# Nanobody substitutions at the surface of a DUF5606 protein

The surface covered by the nanobody combined strand edges, a partly hydrophobic helical patch and two acidic segments, an internal loop and the C-terminal tail. It belonged to a DUF5606 domain-containing protein from Bacteroidota. Nothing was assayed, and all structures and effects on binding were computed.

Target sequence: MNLKDLVIVSGMPGVFRLVANRNNGLIVEDMDSGKRRFAPARVHQFTPLESITIFTEDEEGITLSEVFESMLSKLEGTPPPEPNSDNASLRKYFTEVAPSHDPERVRISDIRKILRWFHFLHARDLLQPEPDTPAGEEEE

Starting nanobody: QVQLQESGGGLVQAGGSLRLSCAASGSLSSFNSVGWYRQAPGKQREFVAISFRGRTLYAGSVKGRFTISRDNAKNTVYLQMNSLEPEDTAVYYCNVGRGLSLYWGQGTQVTVSA

Predicted structure:
Amino acid sequence: MNLKDLVIVSGMPGVFRLVANRNNGLIVEDMDSGKRRFAPARVHQFTPLESITIFTEDEEGITLSEVFESMLSKLEGTPPPEPNSDNASLRKYFTEVAPSHDPERVRISDIRKILRWFHFLHARDLLQPEPDTPAGEEEE
Amino acid sequence: QVQLQESGGGLVQAGGSLRLSCAASGSLSSFNSVGWYRQAPGKQREFVAISFRGRTLYAGSVKGRFTISRDNAKNTVYLQMNSLEPEDTAVYYCNVGRGLSLYWGQGTQVTVSA
Repeated sequence: MNLKDLVIVSGMPGVFRLVANRNNGLIVEDMDSGKRRFAPARVHQFTPLESITIFTEDEEGITLSEVFESMLSKLEGTPPPEPNSDNASLRKYFTEVAPSHDPERVRISDIRKILRWFHFLHARDLLQPEPDTPAGEEEE
Repeated sequence: QVQLQESGGGLVQAGGSLRLSCAASGSLSSFNSVGWYRQAPGKQREFVAISFRGRTLYAGSVKGRFTISRDNAKNTVYLQMNSLEPEDTAVYYCNVGRGLSLYWGQGTQVTVSA
């Protein structure tokens, strides 16, 4: 899963493409309009999607990339619900695609955000499988 | 509020080593991940390393040369950088993850001369 250059900017809805780094913030691009904007680091927190991890019960953790790969692989058998679905449906779905997740630490609001990001990116064909290029090499 | 402070950057000759430190204002065990990114002049900020629970991931360009570690008692994250190359010249940023968000330090400059 290639999530390189995709970022979440606190206070701004949606997923953005990182265009450039500046000394006091980022230039990001809106996926729909292509409009570029400067997001000051003093106002915004930036979260690259490739670095997001999810708590698991076995304490190994999983990456958002691994979650999205599971969601893609199960599109036909377990289609992702709308993010505004009821809490029980969201938890049932997430348990199916990420059975190792820790339900005490992964809140419903987190599941809803993950679903919003998935639907956003999937609708724009931005969830591209990358057979041999995770964010890096795993080490124990 | 999470505060991170990097240190240990500087000028080093190619083939040399540096150890970066990142002190956190709070317990490292409360974060689901700790990591390092870097930004070279004129380039985008890029992934270097992430450690979360029992797993560690490295960018391909640094694997075998860089090691991320942590000392929970001191609330400090480290990046040991060996066999440095001029292409490793960048500002290095540490980060920690809480929930679905990352929190960043201010960065420390590493310059590798030929």

Numbering is sequential along each chain and follows no antibody scheme. In the starting model, CDR1 lay against target Thr53 and Phe55, CDR2 faced the acidic segments, and CDR3 reached the helix bearing Trp117, while the framework added contacts of its own. Each mutant was made from, and compared with, the parent sequence, meaning the best design at that point.

## 1. N32L/R53F/L57R

Binder Asn32 had hydrogen-bonded to target Thr53, Arg53 had rested against target Phe55, Glu59 and Glu60, and Leu57 against target Glu138. Predicted affinity for this mutant was severely compromised. No reliable complex emerged, possibly because two polar side chains had become hydrophobic, although the three changes could not be separated.

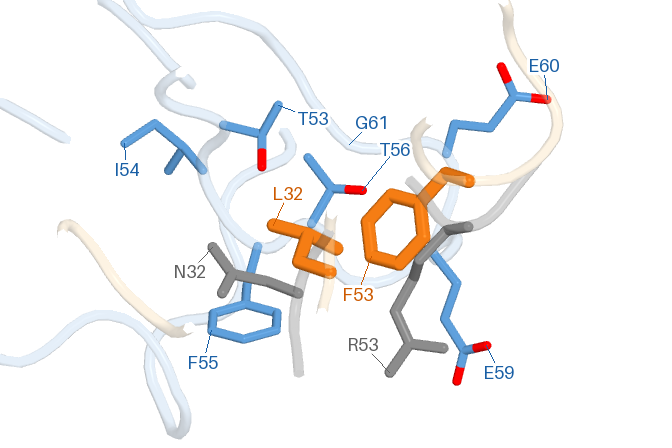
R53F and N32L, with old side chains gray and new ones orange, beside target Thr53, Phe55, Glu59 and Glu60 in blue. Dashes in these pictures mark polar contacts in a single prediction; a bond that most other predictions lack is treated as absent in the text.

## 2. S33G/Y58F/Y103L

Binder Tyr58 had lain against target Glu139 and shared a backbone hydrogen bond with Glu137, whereas binder Ser33 and Tyr103 only grazed the target. The computed effect on binding was detrimental. The mutant could not be placed with confidence, and the cause was unclear, since phenylalanine retains both the ring and the backbone groups of tyrosine.

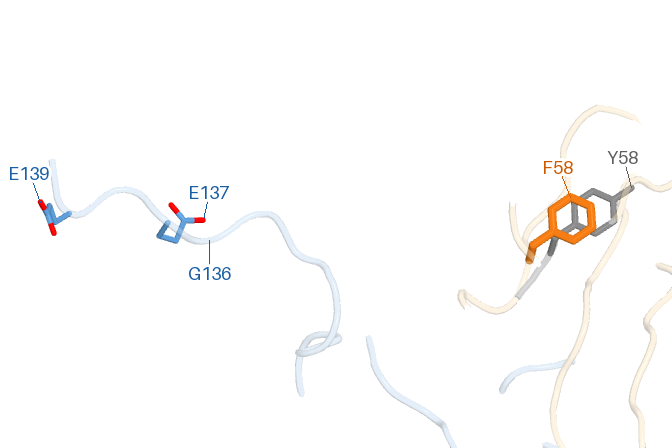
Y58F beside target Gly136, Glu137 and Glu139.

## 3. S101G

Ser101 in CDR3 had made only slight contact with target Thr47. Predicted binding moved sharply downward. No dependable binding mode remained; glycine may have loosened the loop between binder Leu100 and Leu102, both of which engaged the target.

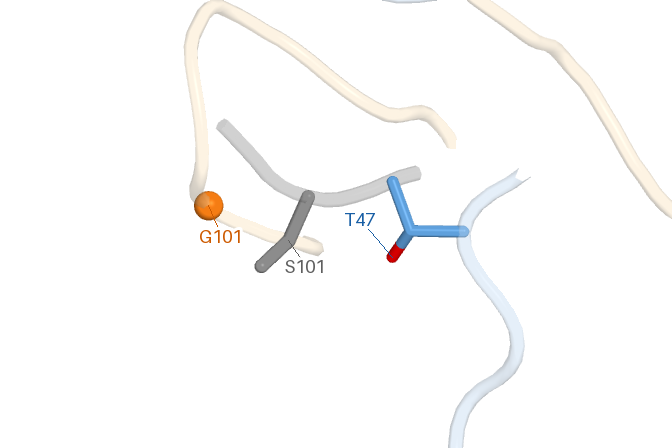
S101G beside target Thr47.

## 4. Y103H

Tyr103 in CDR3 had just brushed target Gln45. Following Y103H, the target was expected to be bound far worse than by the parent sequence. The binder's position became uncertain, which so marginal a contact did not explain.

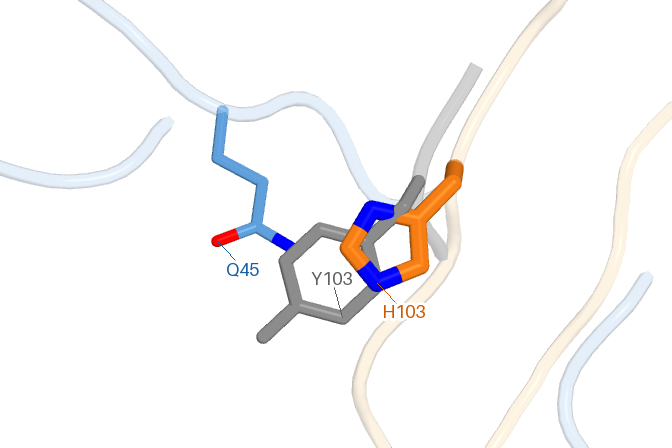
Y103H beside target Gln45.

## 5. R55P/L57F/Y58A

Binder Arg55 had formed salt bridges with target Glu66 and Glu138 and a hydrogen bond to the Gly61 backbone, while binder Leu57 and Tyr58 lined the tail. With these changes in place, the modelled binder greatly underperformed the parent sequence. It found no secure orientation. Lost charge pairing, proline's backbone constraint and removal of the tyrosine ring were all plausible causes.

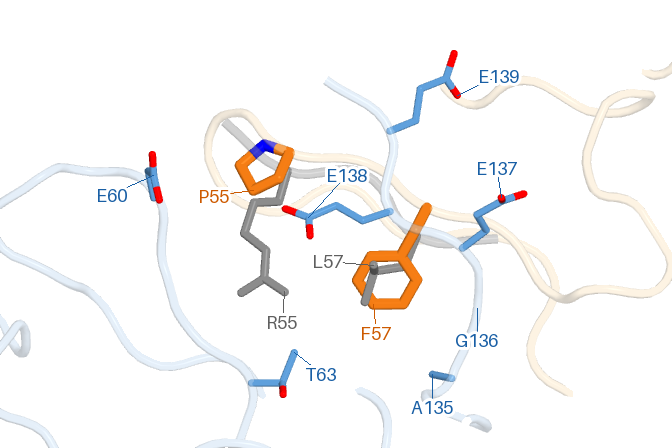
R55P and L57F, overlaid on the parent's pose, near target Glu60, Thr63 and Glu138.

## 6. F52I/R98V/Y103H

Binder Phe52 had covered target Thr53, Gly61, Ile62 and Thr63; in CDR3, Arg98 had no steady partner and Tyr103 skimmed target Gln45. Predicted affinity was improved, and this mutant became the parent sequence. Ile52 kept the contacts with target Thr53 and Gly61, Val98 made no lasting contact, and His103 remained marginal. No single change could be credited, but Y103H, damaging alone, was evidently tolerated in this company.

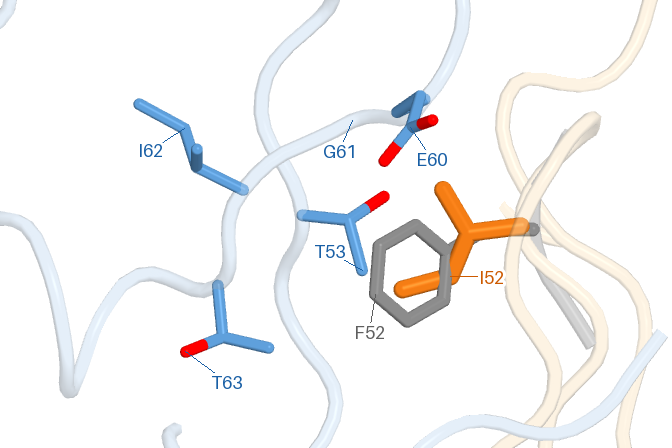
F52I beside target Thr53, Gly61, Ile62 and Thr63.

## 7. G54R

Gly54 in CDR2 had shared a backbone hydrogen bond with target Glu59. The computed effect of G54R was favorable, and the change was carried forward. Arginine formed a salt bridge with target Glu60 and a hydrogen bond to the Asp58 backbone. A positive charge probably suited this acidic loop, outweighing the loss of a hydrogen bond from binder Gln44 to target Leu18.

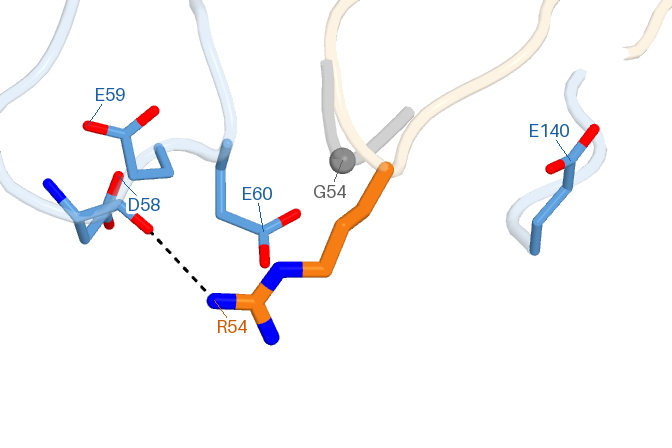
G54R beside target Asp58, Glu59 and Glu60.

## 8. R55E

Binder Arg55 had touched target Glu60, hydrogen-bonded to the Gly61 backbone and paired with Glu66. The direction of predicted binding was steeply downward. No convincing complex formed, presumably because glutamate could not donate that hydrogen bond and was repelled by the surrounding acidic residues.

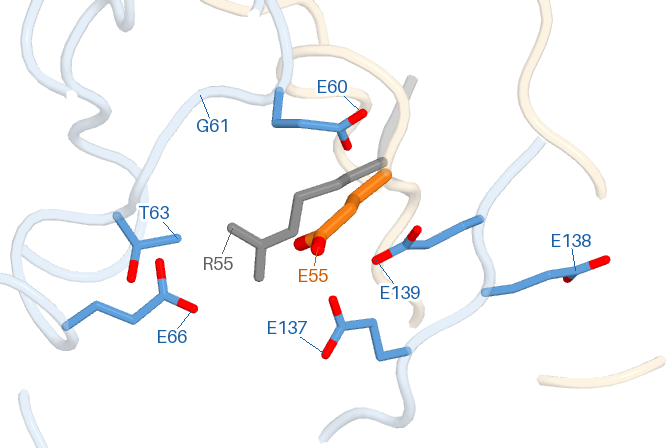
R55E, overlaid on the parent's pose, near target Glu60, Gly61 and Glu66.

## 9. S30G/L100K/L102Q

Binder Leu100 had nestled among target Ile52, Asp110, Lys113, Ile114 and Trp117. Binder Leu102 had lain on target Thr47 and Pro48, and Ser30 scarcely reached target Phe55. Following these changes, the target was predicted to be bound much more weakly. The interface was no longer well defined. Placing lysine in a largely hydrophobic site beside target Lys113 was a likely, though not isolated, cause.

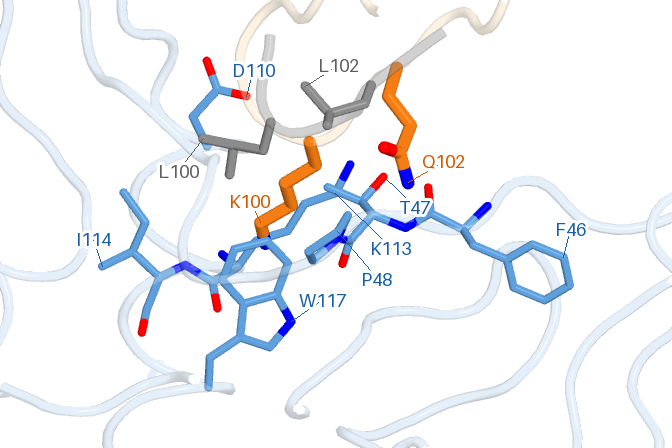
L100K and L102Q, overlaid on the parent's pose, near target Thr47, Pro48, Ile114 and Trp117.

## 10. F31V

Phe31 in CDR1 had lightly touched target Phe55. With F31V in place, the binder underperformed the parent sequence in the prediction. Valine kept the same faint contact, so the interface offered no explanation; an aromatic ring may have helped to shape the loop.

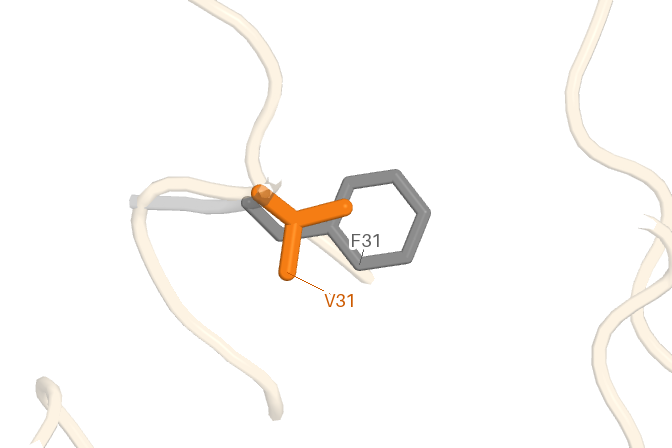
F31V, with no target residue near enough to be drawn.

## 11. S33T

Binder Ser33 had sat just within reach of target Ser51 and Thr53. Computed affinity for S33T was heavily compromised. Threonine pressed against Thr53, but binder Arg45 lost its backbone hydrogen bond to target Asn21, and binder Leu100 lost contact with target Ile114. The extra methyl group may have shifted the whole nanobody, gaining a local contact at the expense of distant ones.

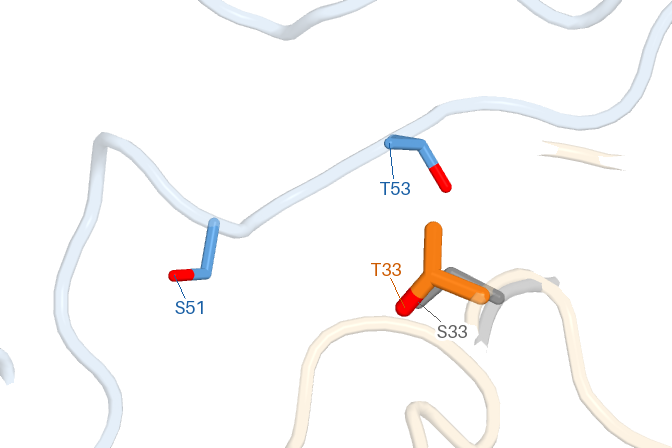
S33T beside target Ser51 and Thr53.

## 12. R54Y

Binder Arg54 had engaged target Glu60 and the Asp58 backbone. The effect of R54Y on predicted binding was unfavorable. Tyrosine lay against target Glu59 instead, and this packing apparently did not replace the salt bridge and hydrogen bond.

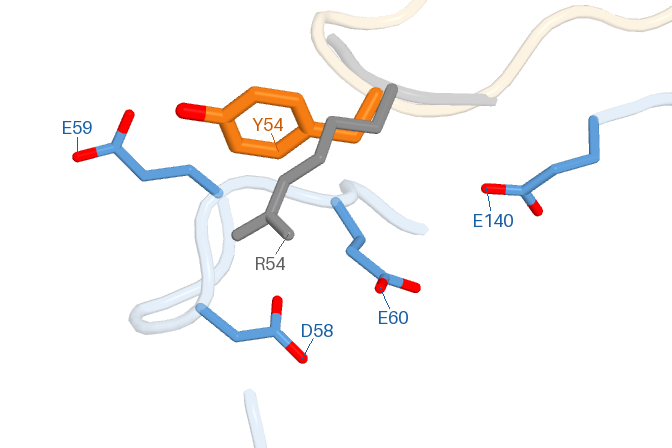
R54Y beside target Asp58, Glu59 and Glu60.

## 13. N32E

Binder Asn32 had hydrogen-bonded with target Thr53 and leaned on Phe55. Modelled binding fell markedly. No trustworthy arrangement was found, perhaps because glutamate is longer, charged and lacks the amide with which asparagine can donate a hydrogen bond to backbone.

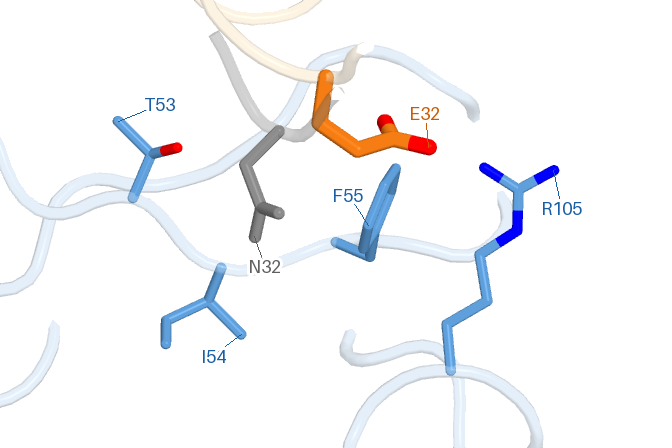
N32E, overlaid on the parent's pose, near target Thr53, Phe55 and Arg105.

## 14. F31Y/R54K

Binder Phe31 had grazed target Phe55, while binder Arg54 held target Asp58 and Glu60. Following F31Y/R54K, the target was expected to be bound better than by the parent sequence, and both changes were kept. Tyr31 remained peripheral, and Lys54 only brushed target Glu59, Glu139 and Glu140. These contacts did not explain the gain, and neither change was tested alone, although the pair preserved an aromatic ring and a positive charge.

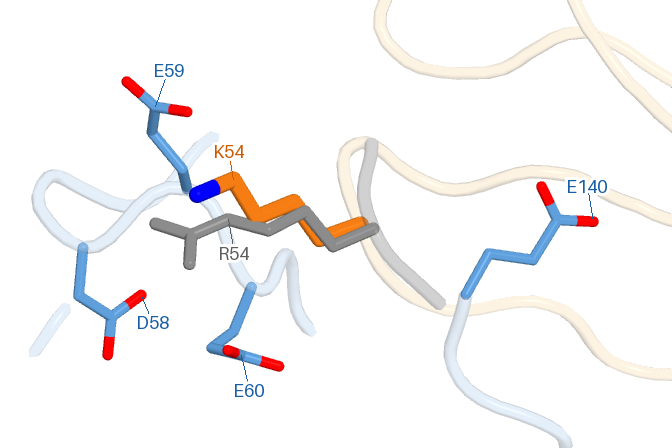
R54K beside target Glu59, Glu60 and Glu140.

## 15. L57F/L102N

Binder Leu57 had rested on target Glu137, and binder Leu102 on target Thr47 and Pro48. With these changes in place, the binder was predicted to fall far short of the parent sequence. Its placement was unresolved. Either added bulk beside the tail or lost hydrophobic packing in CDR3 could have been responsible.

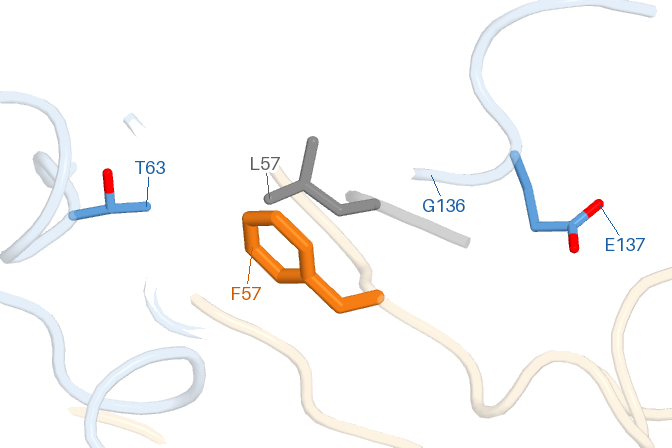
L57F beside target Thr63, Gly136 and Glu137.

## 16. R55W

Binder Arg55 had by now formed salt bridges with target Glu66 and Glu137, while still contacting Glu60 and Gly61. Predicted affinity for R55W was greatly reduced. The model settled on no clear complex, suggesting that bulk could not substitute for the charge and hydrogen bonding of arginine.

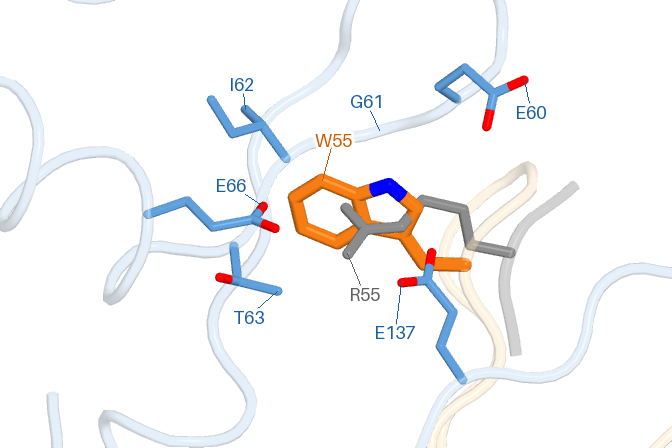
R55W, overlaid on the parent's pose, near target Gly61, Glu66 and Glu137.

## 17. N32E/R55E/L102V

Binder Asn32 had bonded to target Thr53, Arg55 had paired with target Glu66 and Glu137, and Leu102 had covered target Thr47 and Pro48. The computed effect was strongly detrimental. No credible interface remained, consistent with the harm each glutamate had caused alone; the contribution of L102V was unknown.

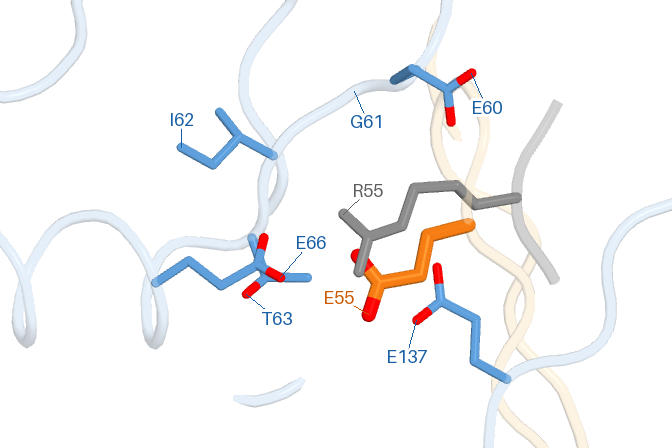
R55E, overlaid on the parent's pose, near target Glu60, Glu66 and Glu137.

## The resulting design and the target's preferences

The best design was mutant 14, which differed from the start by F31Y/F52I/G54K/R98V/Y103H. It was predicted to bind far better than the starting nanobody, through a confidently modelled interface.

Final sequence: QVQLQESGGGLVQAGGSLRLSCAASGSLSSYNSVGWYRQAPGKQREFVAISIRKRTLYAGSVKGRFTISRDNAKNTVYLQMNSLEPEDTAVYYCNVGVGLSLHWGQGTQVTVSA

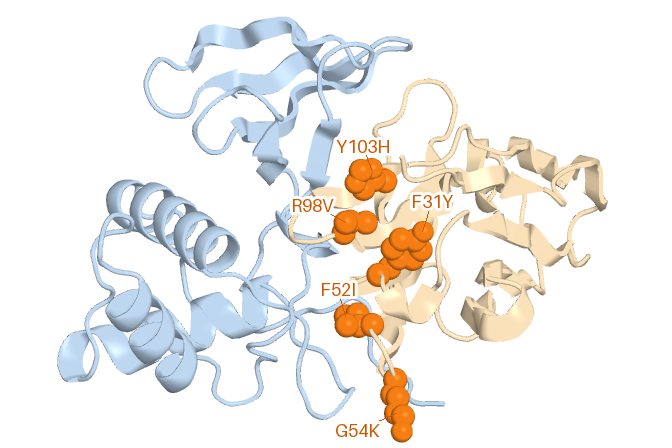
The final complex, with the target pale blue, the binder pale orange and side chains differing from the start as orange spheres.

The predictions favored a positively charged CDR2 facing the acidic loop and tail, with arginine at binder position 55 and lysine or arginine at 54. Near target Thr53 and Phe55, they favored binder Asn32 for hydrogen bonding, a small serine at 33 and an aromatic residue at 31, while isoleucine sufficed at 52. In CDR3, Leu100 and Leu102 supplied hydrophobic packing against the target's Trp117 helix and its Thr47 and Pro48, although neither was changed alone. Framework Tyr37, Gln39, Gln44 and Trp104 also carried the interface but were never varied.

The predictions disfavored glutamate at binder position 32 or 55, aromatic replacement of the charge at 54 or 55, branching at 33 and glycine at 101. Histidine at 103 was accepted only alongside F52I/R98V. Even residues that hardly met the target could therefore matter greatly to predicted binding, perhaps by positioning those that did.